# Reading a nanobody's interface with a bacterial UPF0235 protein

The surface this nanobody covered was a stretch of β-strands and neighbouring loops on the bacterial UPF0235 protein ENN66_02100. Small hydrophobic patches lay there among polar and charged side chains.

Target sequence: MSRLWFQENKDGVVFRVHVQPRSSRNRLLGRHGEALKISLTAPPVEGAANRLCREFVAELLGLSKSQVEVVAGLKSRLKTIQVETLSGAELLRRCEIAESLNGCTLMAEAPRRPKAGGNDN

Starting nanobody: QVQLAETGGGLVQPGGARTLSCAASESVSSAYLMGWYRQAPGKPRELVAEILDDGSTYYGDSLKGRFTISRDNAANTVNLQMNNLAPEDTALYYCNAYYDRGDELYEYWGQGTQVTVSS

The two are predicted to dock like this:
Amino acid sequence: MSRLWFQENKDGVVFRVHVQPRSSRNRLLGRHGEALKISLTAPPVEGAANRLCREFVAELLGLSKSQVEVVAGLKSRLKTIQVETLSGAELLRRCEIAESLNGCTLMAEAPRRPKAGGNDN
Amino acid sequence: QVQLAETGGGLVQPGGARTLSCAASESVSSAYLMGWYRQAPGKPRELVAEILDDGSTYYGDSLKGRFTISRDNAANTVNLQMNNLAPEDTALYYCNAYYDRGDELYEYWGQGTQVTVSS
Repeated sequence: MSRLWFQENKDGVVFRVHVQPRSSRNRLLGRHGEALKISLTAPPVEGAANRLCREFVAELLGLSKSQVEVVAGLKSRLKTIQVETLSGAELLRRCEIAESLNGCTLMAEAPRRPKAGGNDN
Repeated sequence: QVQLAETGGGLVQPGGARTLSCAASESVSSAYLMGWYRQAPGKPRELVAEILDDGSTYYGDSLKGRFTISRDNAANTVNLQMNNLAPEDTALYYCNAYYDRGDELYEYWGQGTQVTVSS
């Protein structure tokens, strides 16, 4: 099972978000690998998707928009997100609360198990 | 199945330089993300550097700007240039990669290459 990846740094914590664009609404969809998976209504153009990603992640985690920045993956569906002045433990708690409120608990444990990496033979 | 193989490890003197290479069995240009991690004995594994499909990069802040990640499409590798190495950089260095298979984002890891900086 994949768990949410994060890494603390001098400014707070970074983690990853996988974005499904052109959706009917902004939603938390659960986990995708070690990333949070969200859908966004924005088309897949850089500025619109990144602005909406920052705003929606802030909303999901109960943070101000100024605390959240897309620091890598500006043209990618997989984005690295910096959250200012937050610990990894606090990030995990806020993600768990958001997933609970959005009914994602079972979806966080995907039932299909790809045979990832040859090292597991 | 994607296979990743790290090379370039070994013993190096303090202040020295070294380039690690991660060869992949699939195109590195089609990976969503490739990254380098390291783990020293008794410490948690940490992200050293990542490069995403859009060419953007992110570096762990403990590196003090001494490391550079790059993608070499001709060689089909992702490389980590390490400069001004210190004993604190001694670790097992791992390459990883994420590939999007349409329905899932699949993560792959190499076996690691040891870098040892003599003190």

Every structure and outcome here was computed, so the effects on binding are predictions that have not been measured. Residues are numbered sequentially along each chain, without an antibody numbering scheme, and all changes were made to the binder.

In the starting model, the binder's CDR1 rested against target Arg16, His18, Arg77 and Leu78. CDR2 followed the target segment from Val71 to Ser76, while CDR3 reached toward target His32 and Glu34. Framework residues also took part, near target Trp5 and Gln7. Each variant was built from the best design so far and compared with it.

## Variant 1: Leu52→Ile and Asp54→Asn

Changing Leu52→Ile and Asp54→Asn in CDR2 was predicted to weaken binding greatly. Leu52 had rested on target Ala72, while Asp54 had hydrogen-bonded to the backbone of target Leu74 and Lys75. The variant yielded no reliable pose. Isoleucine branches closer to the backbone, and asparagine lacks a charge that may suit this basic loop, so either could have been responsible.

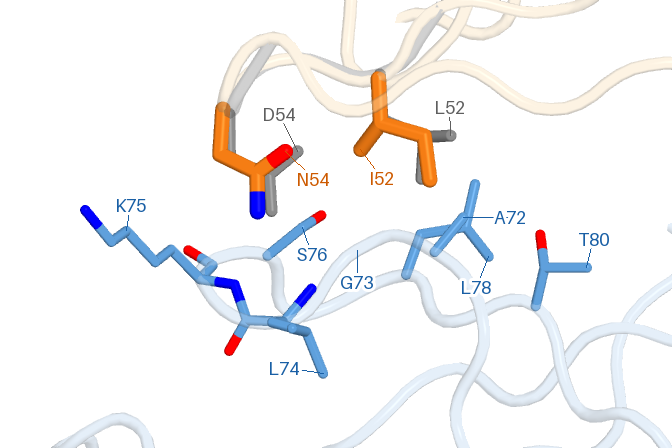
Leu52→Ile and Asp54→Asn overlaid on the earlier pose near target Ala72, Leu74 and Lys75, with old side chains in gray, new ones in orange and target residues in blue. Here and below, any dashes link polar atoms that lie close in one sampled model; the description keeps to bonds found in a majority of the models.

## Variant 2: Asp103→Pro

Asp103→Pro in CDR3 ranked about level with the starting design, which was kept. The aspartate had only grazed target His32, and the proline hydrogen-bonded to that residue through its backbone. The original side chain apparently contributed little.

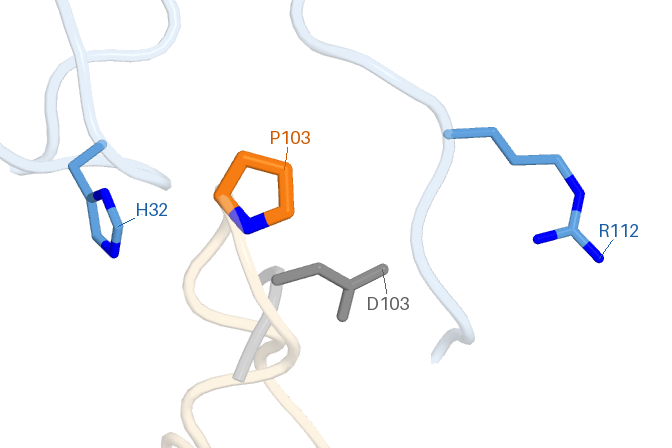
Asp103→Pro with target His32 and Arg112.

## Variant 3: Glu50→Tyr and Ser56→Leu

With Glu50→Tyr and Ser56→Leu in CDR2, the nanobody was predicted to bind far worse. Glu50 had formed a salt bridge with target Arg16 and a hydrogen bond with Thr80, and Ser56 had bonded to the backbone of target Gly73. Both replacements were bulkier and less polar, and no dependable pose emerged. This pairing could not separate their effects.

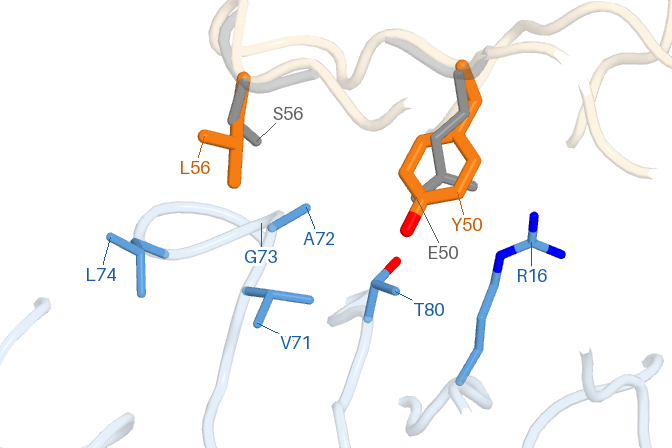
Glu50→Tyr and Ser56→Leu overlaid on the earlier pose near target Arg16, Gly73 and Thr80.

## Variant 4: Asp100→Glu and Glu107→Val

Two CDR3 changes, Asp100→Glu and Glu107→Val, were predicted to boost binding substantially, and this became the best design so far. Glu107 had sat close to the like charge of target Glu34, whereas valine lay against that residue without the repulsion. Asp100's salt bridge with target Arg77 gave way to glancing contact between Glu100 and target His18 and Arg77. The binder's Tyr98 also gained packing and a hydrogen bond with target Arg16.

Relief of charge repulsion was a plausible explanation, although neither change was tested alone.

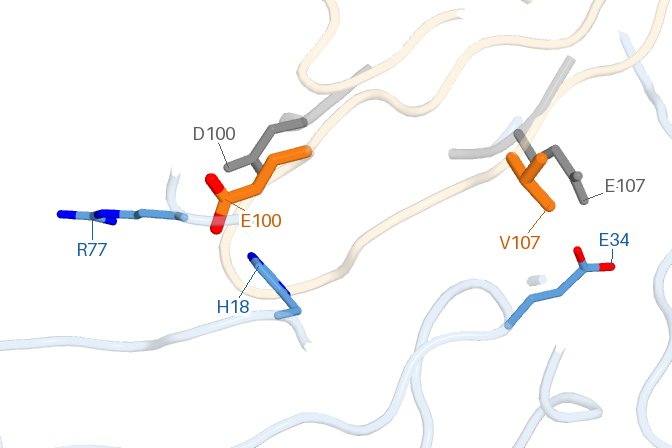
Asp100→Glu and Glu107→Val with target His18, Glu34 and Arg77.

## Variant 5: Glu50→Tyr

On its own, Glu50→Tyr in CDR2 ranked far worse. The model could not place the binder with confidence once the glutamate that engaged target Arg16 and Thr80 was gone. Tyrosine can hydrogen-bond, but it cannot offset arginine's charge and needs more room. This change may therefore have been enough to account for variant 3.

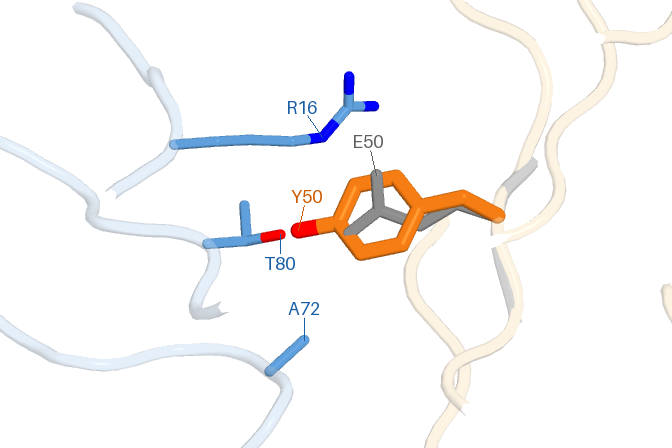
Glu50→Tyr overlaid on the earlier pose near target Arg16, Ala72 and Thr80.

## Variant 6: Tyr58→Ala

Tyr58→Ala in CDR2 was predicted to diminish binding sharply. The tyrosine had covered target Val14 and Val71 while hydrogen-bonding to Asn9. Alanine offers neither a broad ring nor a polar tip, which probably explained the lack of a convincing pose.

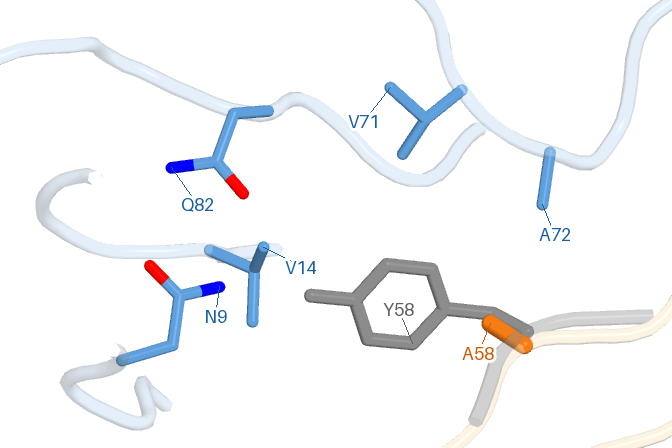
Tyr58→Ala with target Asn9, Val14 and Val71.

## Variant 7: Val107→Lys

Val107→Lys in CDR3 ranked much worse. Lysine kept valine's contact with target Glu34, added a salt bridge to it, and made a backbone hydrogen bond with target Asn119. The binder's Tyr98 lost its packing against target Arg16, but overall the contacts did not explain so large a drop. Supplying an opposite charge was no guarantee of improvement.

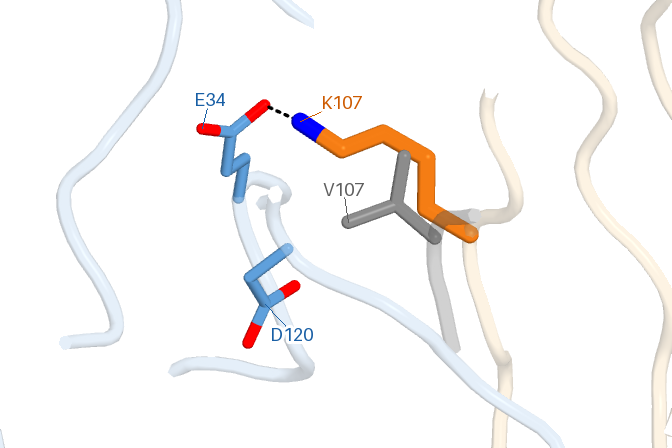
Val107→Lys with target Glu34 and Asp120.

## Variant 8: Tyr58→Asn

The nanobody carrying Tyr58→Asn in CDR2 was predicted to bind much worse, and its pose was uncertain. Asparagine can form hydrogen bonds, but it is probably too short and polar to cover target Val14 and Val71 while reaching Asn9 as tyrosine had.

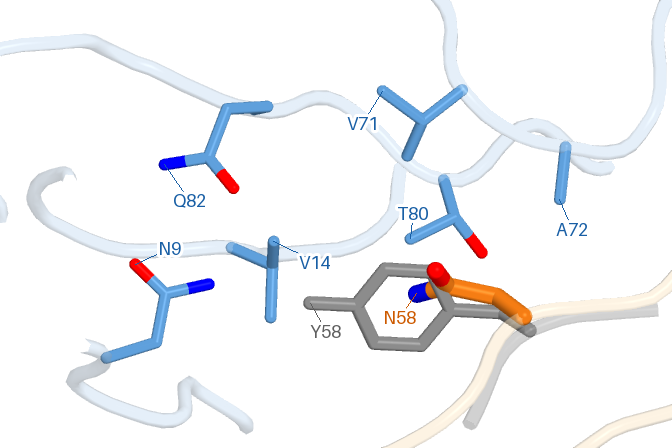
Tyr58→Asn with target Asn9, Val14, Val71 and Thr80.

## Variant 9: Ser56→Asp and Tyr108→Glu

Combining Ser56→Asp in CDR2 with Tyr108→Glu in CDR3 was predicted to weaken binding severely. Ser56 had nestled against target Ala72 and bonded to the Gly73 backbone, while Tyr108 had no persistent contact in the best design so far. No trustworthy pose remained. A charge in serine's snug position was the likelier culprit, though an indirect effect at position 108 was also possible.

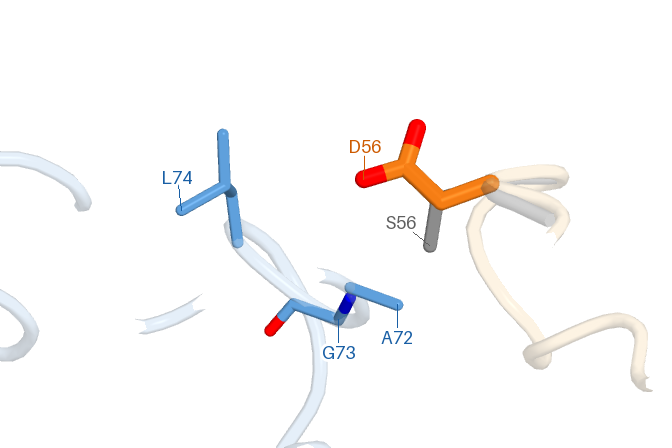
Ser56→Asp overlaid on the earlier pose near target Ala72, Gly73 and Leu74.

## Variant 10: Tyr106→Asp

Tyr106→Asp in CDR3 was predicted to strengthen binding and was carried forward. Neither residue touched the target consistently. Elsewhere, the binder's Glu50 gained packing against target Thr80, and its Val107 against target Gly33. The benefit may have come from a shift in how the loop sat, but direct contacts did not explain it.

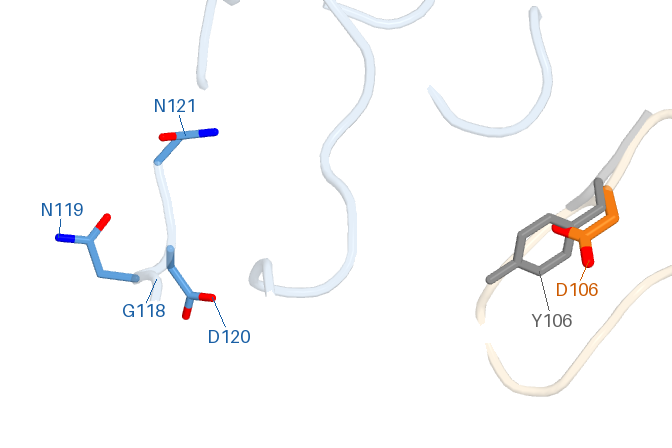
Tyr106→Asp with the target segment from Gly118 to Asn121.

## Variant 11: Tyr32→Ile

Tyr32→Ile in CDR1 ranked better and became the best design so far. Tyrosine had leaned on target His18, Arg77 and Leu78, and isoleucine kept the contacts with Arg77 and Leu78. The binder's Glu100 now lay against target His18 and hydrogen-bonded to it, suggesting that the smaller side chain had made room. The binder's Leu52 also traded target Ala72 for Leu78, while Glu50 lost its packing against target Thr80.

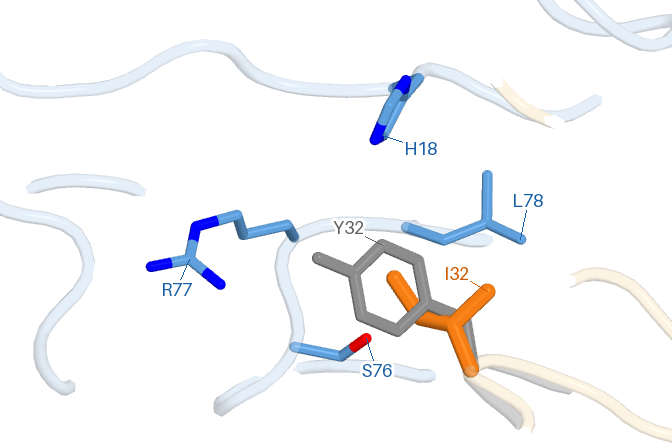
Tyr32→Ile with target His18, Arg77 and Leu78.

## Variant 12: Asp103→Leu

Predicted binding was essentially unchanged by Asp103→Leu in CDR3, and the change was not kept. Both residues hydrogen-bonded to target Lys37 through their own backbone. As with proline earlier, the side chain's identity seemed to matter little.

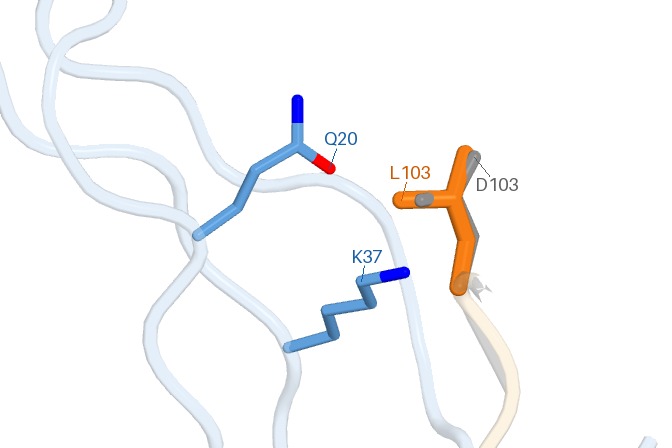
Asp103→Leu with target Gln20 and Lys37.

## Variant 13: Tyr58→Ala and Asp103→Gly

Tyr58→Ala in CDR2, paired with Asp103→Gly in CDR3, ranked worse. Alanine merely brushed target Ala72, losing tyrosine's contacts with target Asn9, Val14 and Val71. Glycine preserved the backbone bond to target Lys37, so the missing ring was the likely cause. The penalty was milder than in variant 6, but the parent design differed too, so glycine could not be credited.

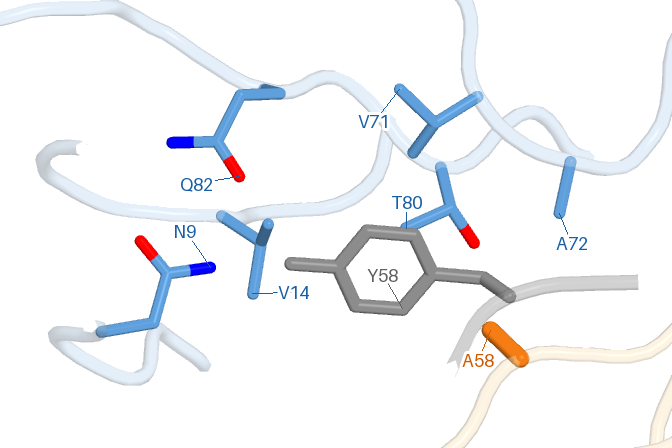
Tyr58→Ala with target Asn9, Val14, Val71 and Ala72.

## Variant 14: Tyr58→His and Leu105→Arg

Together, Tyr58→His in CDR2 and Leu105→Arg in CDR3 were predicted to diminish binding greatly. Histidine still covered target Val14 and Val71 but missed the hydrogen bond to Asn9. Leu105 had fitted against target His18, Gly33 and Leu78, whereas arginine found no lasting contact. The binder's Tyr98 also let go of target Arg16, and its Ile32 of target Arg77.

A long, charged side chain probably suited leucine's partly hydrophobic site poorly, though the loss could not be assigned to either change alone.

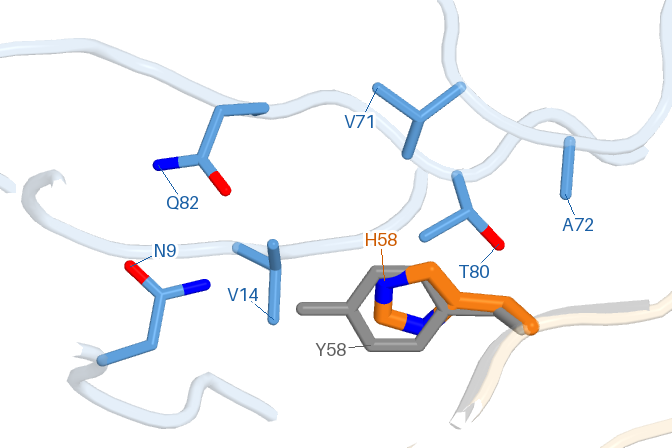
Tyr58→His with target Asn9, Val14 and Val71.

## Variant 15: Ile32→Leu

Ile32→Leu in CDR1 ranked about the same, so isoleucine stayed. Leucine kept the contact with target Leu78 but lost the one with Arg77, and the binder's Leu52 returned from target Leu78 to Ala72. Either medium-sized aliphatic side chain appeared to serve here.

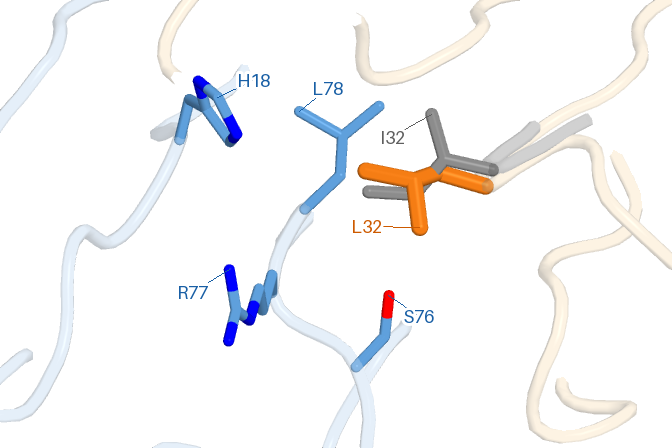
Ile32→Leu with target His18, Arg77 and Leu78.

## Variant 16: Tyr98→Phe

Tyr98→Phe in CDR3 was predicted to leave binding much as it was, and it was not adopted. Phenylalanine still lay on target Leu78 but gave up tyrosine's packing against target Arg16 and its hydrogen bonds to Arg16 and Glu34. The binder's Glu100 gained packing against target Arg77. The hydroxyl seemed dispensable, perhaps because its bonds only replaced ones it could make with water.

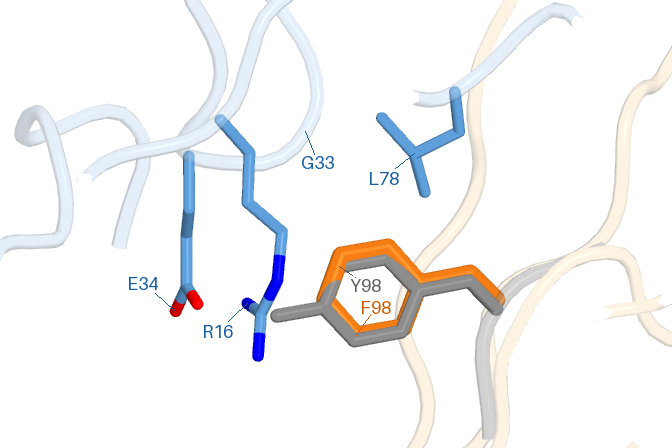
Tyr98→Phe with target Arg16, Glu34 and Leu78.

## What the predictions favor on this target

The best design overall was variant 11, carrying Tyr32→Ile, Asp100→Glu, Tyr106→Asp and Glu107→Val. It was predicted to bind far better than the starting nanobody, and its interface was modelled with confidence.

Final nanobody: QVQLAETGGGLVQPGGARTLSCAASESVSSAILMGWYRQAPGKPRELVAEILDDGSTYYGDSLKGRFTISRDNAANTVNLQMNNLAPEDTALYYCNAYYERGDELDVYWGQGTQVTVSS

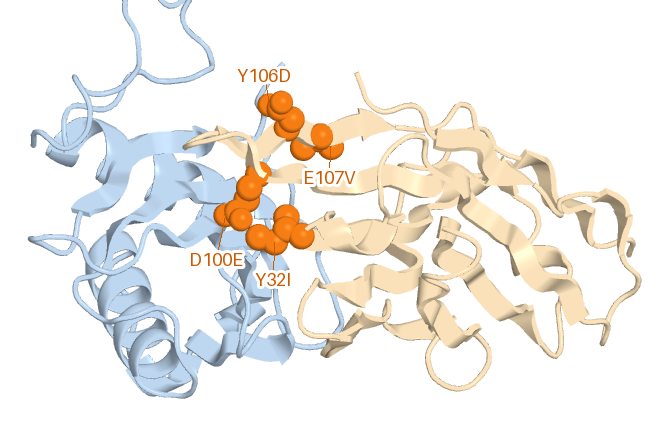
The final complex, with the target in pale blue, the binder in pale orange and the side chains that differ from the start as orange spheres.

The predictions favored keeping CDR2 intact. The clearest evidence was for the binder's Glu50, an acid facing target Arg16, and Tyr58, a ring spanning target Val14 and Val71 with a hydroxyl reaching Asn9. Leu52, Asp54 and the small, polar Ser56 also looked worth preserving, although they were changed only in pairs.

Around target Leu78, the models favored hydrophobic side chains, supplied by the binder's Ile32, Leu33, Leu52, Tyr98 and Leu105. Isoleucine or leucine suited position 32, seemingly leaving room for the binder's Glu100 to meet target His18 as well as Arg77, and either tyrosine or phenylalanine served at 98. Aspartate was preferred to tyrosine at binder position 106 for unclear reasons, while 103 tolerated quite different side chains.

The designs that ranked best had a small, neutral valine at binder position 107, near target Gly33 and Glu34. The predictions argued against lysine there, against tyrosine at 50 and against shrinking Tyr58. Less certainly, they also disfavored an acid at 107, bulk or charge at 56, and arginine at 105.